Designing a minibinder against Peptidase M15

The target is Peptidase M15 from Cellvibrionales, or possibly one domain of it. The site in question combines hydrophobic strand residues with loops and helices that carry many charged side chains.

Target sequence: MTDSSIAVLFGLSDDHVVDFECGIKVHEGIVKPLSALRRCAAKEGIDLAIASGFRSYHRQKTIFDEKWLGVRNVVSDDDSLLDRQEFEDPVWLGRILRFSALPGTSRHHWGTDIDVFDKAVLETGERPALLPSEYQSTGVFSHLGGWLQHVMERDDAEGFFRPYEVDSGGVAIEPWHLSFRPIAENYADQLSAKALRELWSSHPALQPEGYPLISDRLDQLFDRYVS

Starting binder, a helical chain of 89 residues: MKSLEERIKNVDKKAGELFEKALETGDPKDIIEFLKYSSKIFEKIEDKELIVEYIKEFVKNLEENPNPEERKKALDKVISFWMQILNER

This is the structural model for those sequences.
């Protein structure tokens, strides 16, 4: 890695993150706003819990590679499990990218982005699946989903927003995914297909499974799933 | 959707078996064994070293004071760490 800010951008460094709670790291700059958001949620009876925060390049690559190889579950938009053997490579890539980022392009690399759920409505043994249906009007997290929409419409969400609020044919709607705009937008402005292509050409060990296919389509993939 | 037990077994069969036994018996020895084995699994995963540190602390606390509240606390927390791993997008 040639620059510490470039390493942070791709999740190849963790210098920018701190422990927020057991097992979850976040960008140091979001600790106060996130704590404030949690306190606001508590006033509405929501126990705002975090399923995921910072994720390194290497961890995202492992997740992506396992999905590419069919050893990690990939679900359809309607929550059914997909069988790797039923899809040609380009279609399979698209099914993965609906809900999971190419390594290097995940907003979780920045530590500004978190996946949230409402622990107050879960019983012992119940677990969030992180499916859109859970957050819709009949889902177990419908109160959280409605509250987030309300506070974000009023710009009362402590600087947090949903980067995947509208489905334009790329990443599916992710109601659980919150991002702290004041810091995240600077990382988003720096991320580009050119920068990622340069990373992969300089460091072949960082190339994901399916690299030839991905490399051939990278500009299109960025337009559809990243930018 | 598969049960949590099945999902853990898919990652590591022994981890799933230890989870099942810990739930069935509630015995502090069985809970500790599940926690320790889970720690070994998580040590192999990048960016999970803090989870490993917390599990070591829970094991120590449970060894010193194996009352039902500490057993539930330890088990619930390690389950939440498994959920983080299993639900990562």

Every structure and binding effect here is computed, not measured. Each round changes the best binder so far, called the parent. The first parent has no reliably modelled position on the target.

Round 1. Upon Y54F/N87V/R89A, the complex is predicted to form less readily. The binder loses a hydroxyl in helix 4, an amide in helix 5 and its last arginine. Neither version docks convincingly, so contacts cannot explain the drop, and the parent stays.

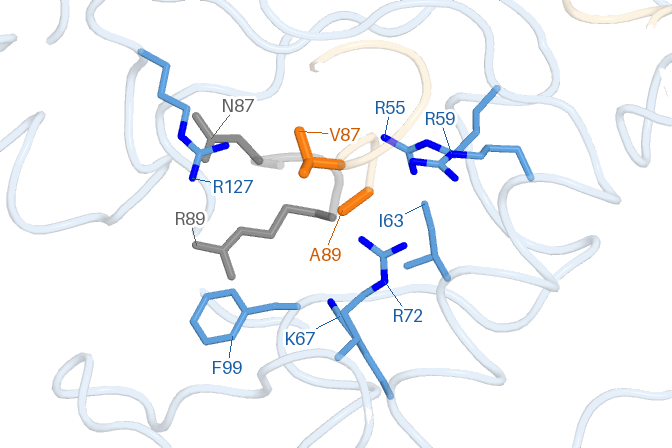
R89A and N87V with target R59, K67 and F99; in all close-ups, old side chains are gray, new ones orange and target residues blue. Here and below, any dashes link polar atoms that lie close in one sampled model; the discussion ignores those that don't recur across predictions.

Round 2. The Y54F/S80N variant is predicted to bind the target worse. It removes the same hydroxyl and puts a larger polar group in helix 5. There is still no dependable pose to interpret, and both changes are dropped.

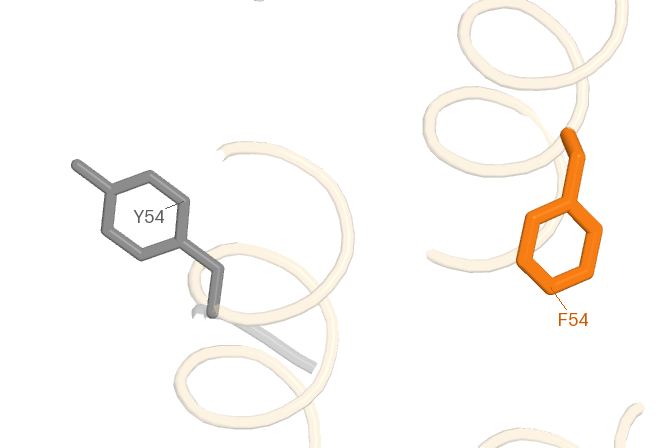
Y54F, with no target residue near enough to draw.

Round 3. The binder bearing L4R/E46Q/D47E/I51V is predicted to engage the target less tightly than the parent. It adds a charge to helix 1, alters two loop acids and trims a helix 4 side chain. Its placement remains uncertain, and it is set aside.

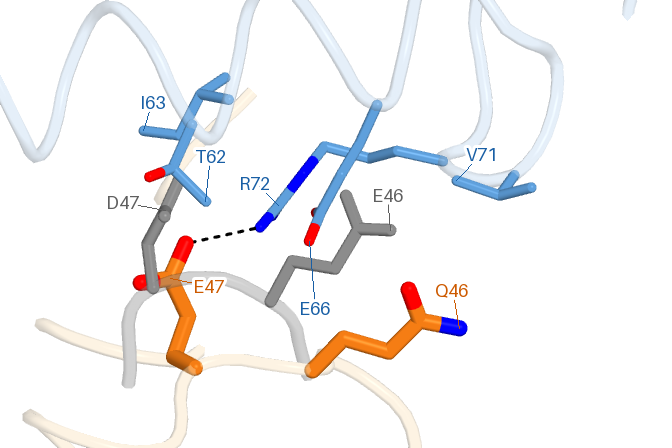
D47E and E46Q with target T62, I63, E66 and R72.

Round 4. For the M1V/F81M variant, the computed strength of binding shrinks. These hydrophobic swaps, at the N-terminus and in helix 5, leave the binder without a clear place to sit. The starting design remains the parent.

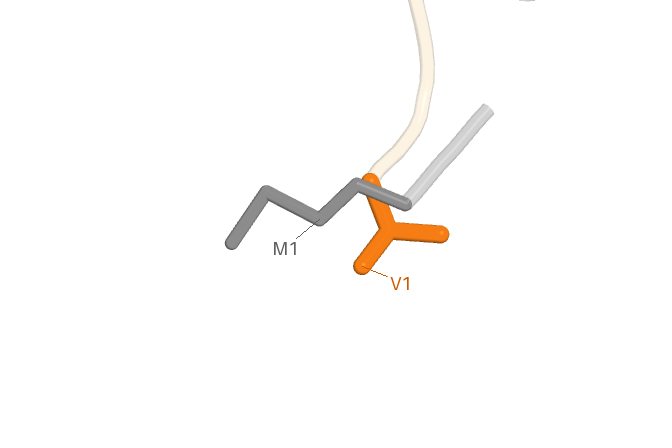
M1V, with no target residue within drawing range.

Round 5. Set against the parent, S80I/Q84M/N87R shows far superior predicted binding. Three polar residues on one face of helix 5 are replaced, and a defined interface appears. I80 rests against target F117 and K119, and M84 against target I24 and A51. R87 forms a salt bridge with target D115 while lying along target L130 and W176. Two greasy side chains and a long cation seem to match this hydrophobic patch and its acid, though no single change can take the credit. This becomes the parent.

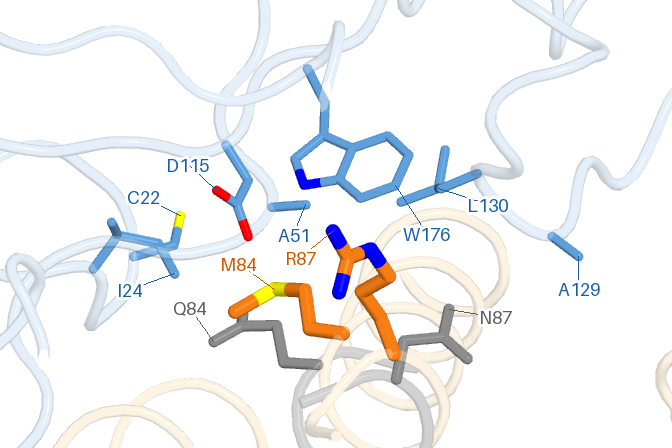
N87R and Q84M with target I24, A51, D115, L130 and W176.

Round 6. Predicted binding after E46D/D47L/Y54R/K72E is far worse than the parent's, and the pose becomes unreliable. In the parent, loop residue E46 pairs with target R59 and hydrogen-bonds to target T62. D47 and Y54 hydrogen-bond to target S56 and D19 respectively, and K72 pairs with target E123. A shorter acid, a leucine that cannot bond through its side chain, a lost ring or a reversed charge could each be responsible. None is kept.

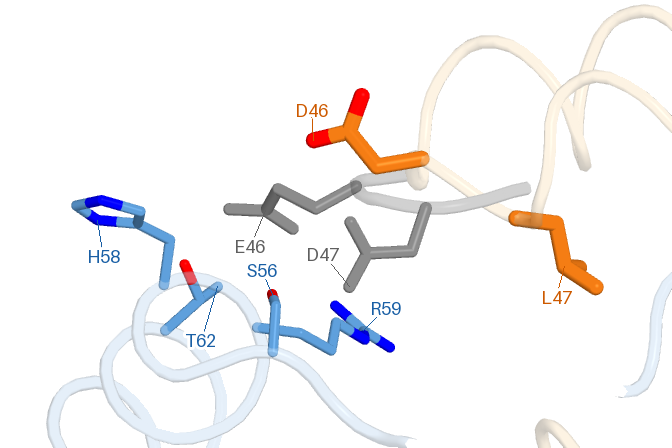
E46D and D47L with target S56, H58, R59 and T62.

Round 7. Upon R7V/Y54H, the modelled complex forms less readily. In helix 1, V7 touches target R127 where R7 touched target A129. H54 keeps the hydrogen bond to target D19 and the contact with target C22, but loses target G23. The binder shifts, gaining some contacts while K72 lets go of target E123, so the cause is hard to locate. The parent stands.

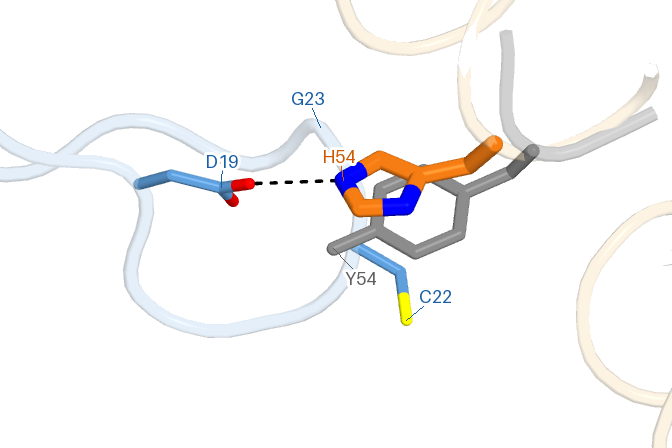
Y54H with target D19, C22 and G23.

Round 8. The E46F/I79T/I80L/R87K variant is computed to bind far worse, and has no trustworthy pose. Phenylalanine cannot replace E46's salt bridge, while I79 only grazed target R127. The other swaps look conservative, but leucine branches differently from isoleucine, and lysine lacks the flat guanidinium with which R87 met target D115. Any of these may matter, and all are discarded.

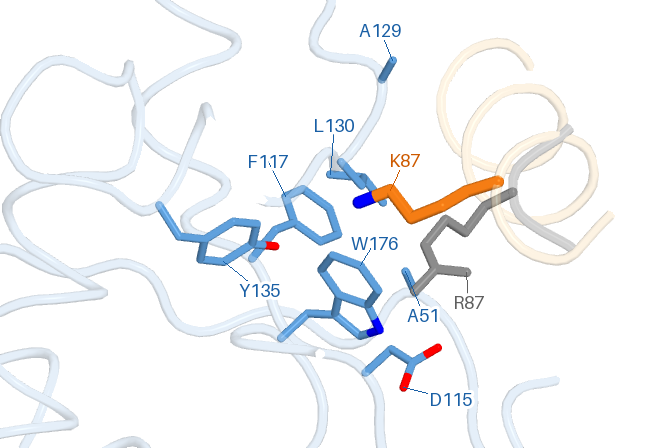
R87K with target D115, F117, L130 and W176.

Round 9. The binder bearing M1F/E46I/K72L/R89Y is expected to engage the target far less tightly than the parent, and no longer docks reliably. M1 had packed against target L131, and R89 had only brushed the surface. Removing the charges that paired with target R59 and E123 is a plausible cause. The parent is retained.

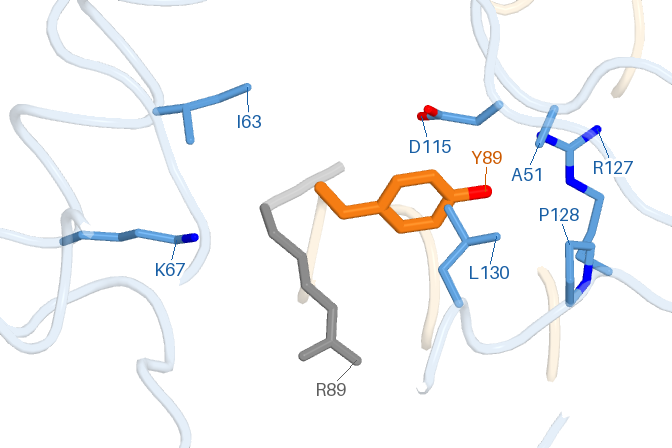
R89Y with target I63, K67, D115 and L130.

Round 10. For the L4V/I51T/K72L variant, the predicted strength of binding shrinks sharply. V4 still contacts target R127, but the more polar T51 only skims target G23, where I51 packed. L72 gives up the salt bridge to target E123. These losses apparently outweigh relief from two like-charge encounters elsewhere, and the variant is dropped.

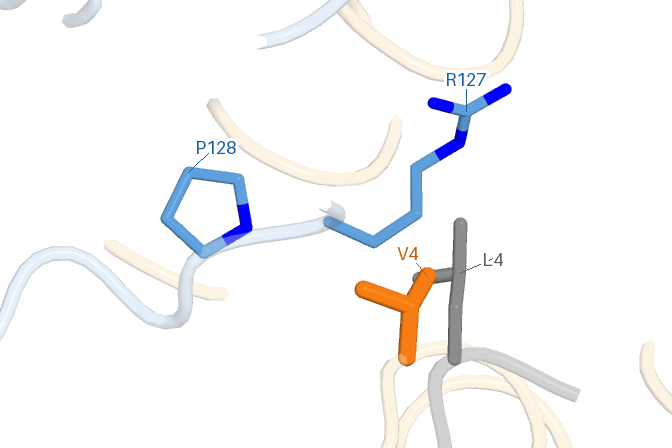
L4V with target R127 and P128.

Round 11. Set against the parent, E46I/R89E shows far inferior computed binding and no settled pose. Isoleucine removes the polar links to target R59 and T62. The terminal charge also flips near both target K67 and D79, with uncertain effect. Neither change goes forward.

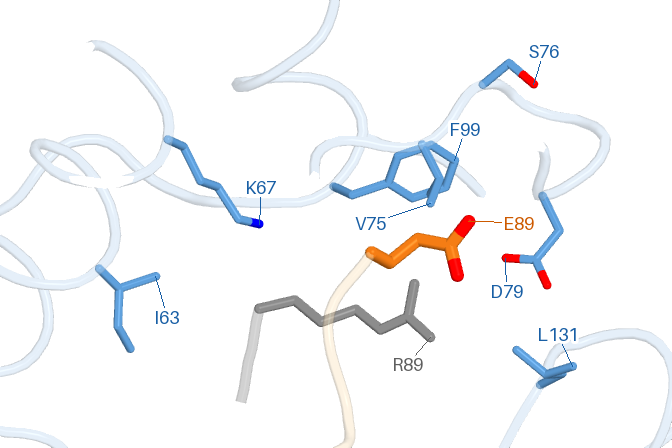
R89E with target K67, V75, D79 and L131.

Round 12. Predicted binding after R7K/N67S/K77E/E88D is better than the parent's. K77 had sat beside the like charge of target K119, and E77 turns that into a salt bridge. K7 adds a salt bridge to target D79 and a hydrogen bond to the backbone of target A129. Near the C-terminus, D88 pairs with both target R55 and R59, where E88 paired only with the latter. Loop position 67 stays clear of the target. Improved charge matching likely explains the gain, even though E46 loses its salt bridge. All four changes are carried forward.

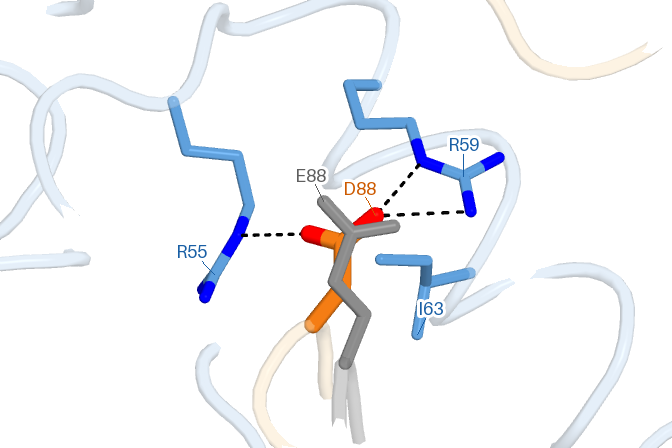
E88D with target R55, R59 and I63.

Round 13. Upon E5T/K7M/E46K/D76L, the complex is predicted to form far less readily, and its pose is uncertain. Helix 1 loses the charges that paired E5 with target R127 and K7 with target D79. Position 46 now brings a positive charge to a spot beside target R59, while D76 had hardly touched target L122. Disrupted charge pairing is the likely problem, and the parent stays.

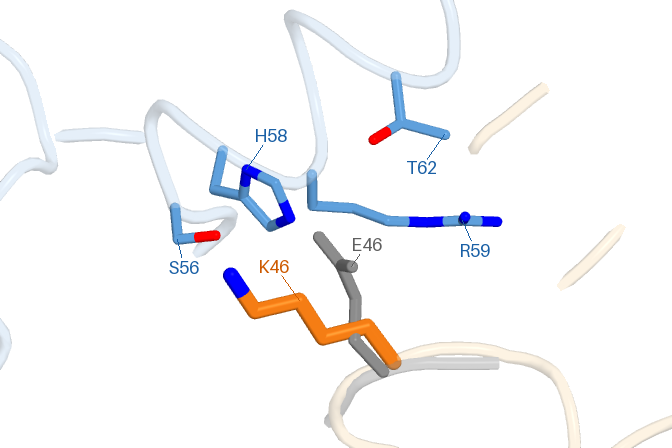
E46K with target S56, H58, R59 and T62.

Round 14. The G26N/R71I variant is predicted to bind the target better. Neither position, one in a loop and one in helix 5, makes lasting contact with the target before or after. Elsewhere, E46 regains its links to target R59 and T62, and R89's backbone trades a hydrogen bond with target S100 for one with target R55. The effect appears indirect, and the contacts do not reveal how it arises. This is the new parent.

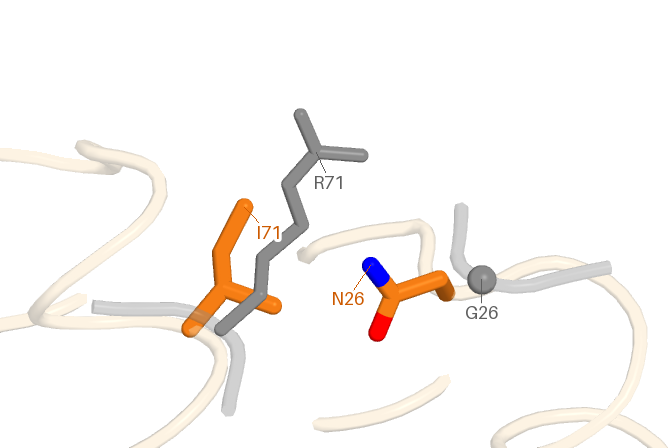
G26N and R71I, with no target residue close enough to show.

Round 15. The binder bearing L23I/E46D/D47N/L86F is modelled to engage the target less tightly than the parent. I23 in helix 2 still touches target R127, but the shorter D46 loses the bonds to target R59 and T62. N47 switches from target S56 to G23, and F86 meets target A129 instead of L130. The salt bridges from binder E5 and K7 also disappear. The lost charge pairs may account for the decline, and the changes are not kept.

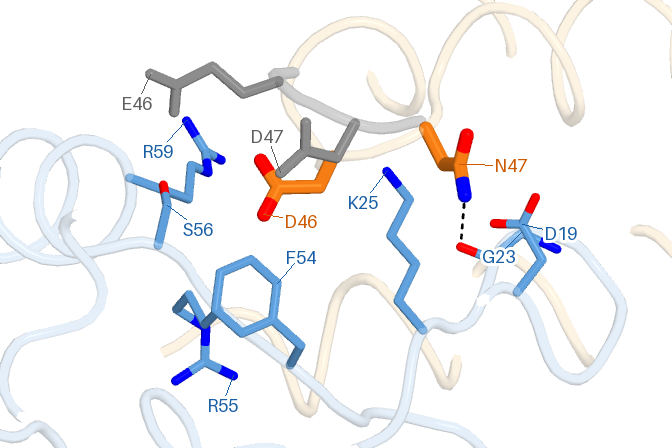
E46D and D47N with target G23, R55, S56 and R59.

Round 16. For the K72M/D76K/M84F variant, the predicted strength of binding shrinks greatly, leaving no credible pose. K72 was by now only a marginal contact, and D76 lay against target L122. Reversing that charge may hurt, or a rigid phenylalanine may not fit where flexible M84 met target I24 and A51. The parent holds.

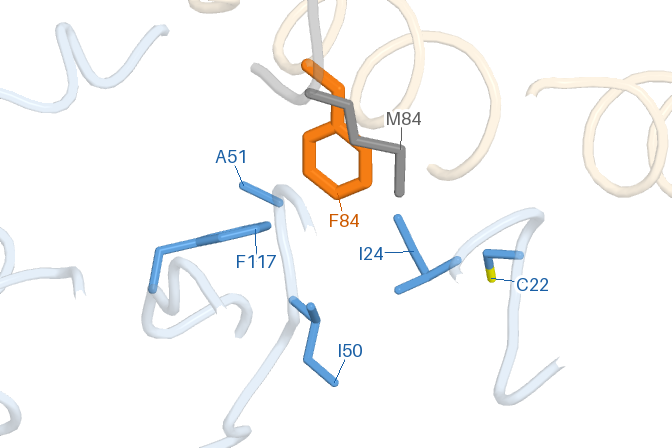
M84F with target I24, A51 and F117.

The best design comes from round 14 and carries R7K/G26N/N67S/R71I/K77E/S80I/Q84M/N87R/E88D. It has a confidently modelled interface and far better predicted binding than the start.

Final sequence: MKSLEEKIKNVDKKAGELFEKALETNDPKDIIEFLKYSSKIFEKIEDKELIVEYIKEFVKNLEENPSPEEIKKALDEVIIFWMMILRDR

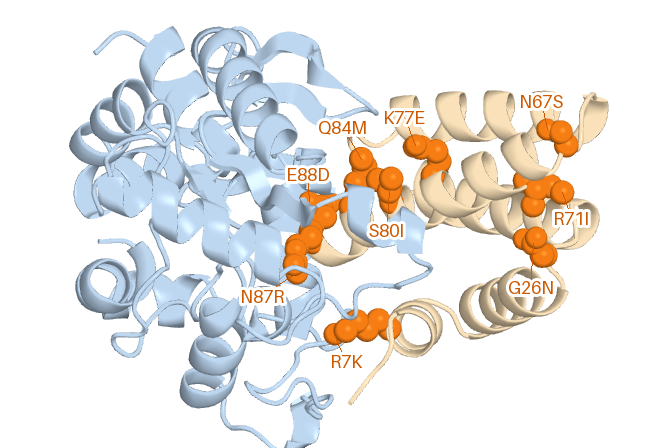
The final complex, with the target pale blue, the binder pale orange and changed side chains as orange spheres.

The predictions favor a hydrophobic face on binder helix 5. I80, M83, M84 and L86 together cover target I24, A51, F117 and L130. A long arginine at binder position 87 lies against target D115 and W176, and in the final model hydrogen-bonds to the backbone of target L130.

Around that core, they favor complementary charges. Binder acids E5, E46, E77 and D88 meet the target's basic residues R127, R59, K119 and R55, while binder K7 and R89 meet target D79 and E174. At binder position 46, glutamate seems to offer useful reach: every variant replacing it fares worse, though always alongside other changes.

With that same caveat, the predictions argue against removing paired charges, putting positive binder residues beside target R59 or K119, and assuming that similar side chains are interchangeable at binder positions 80, 84 and 87.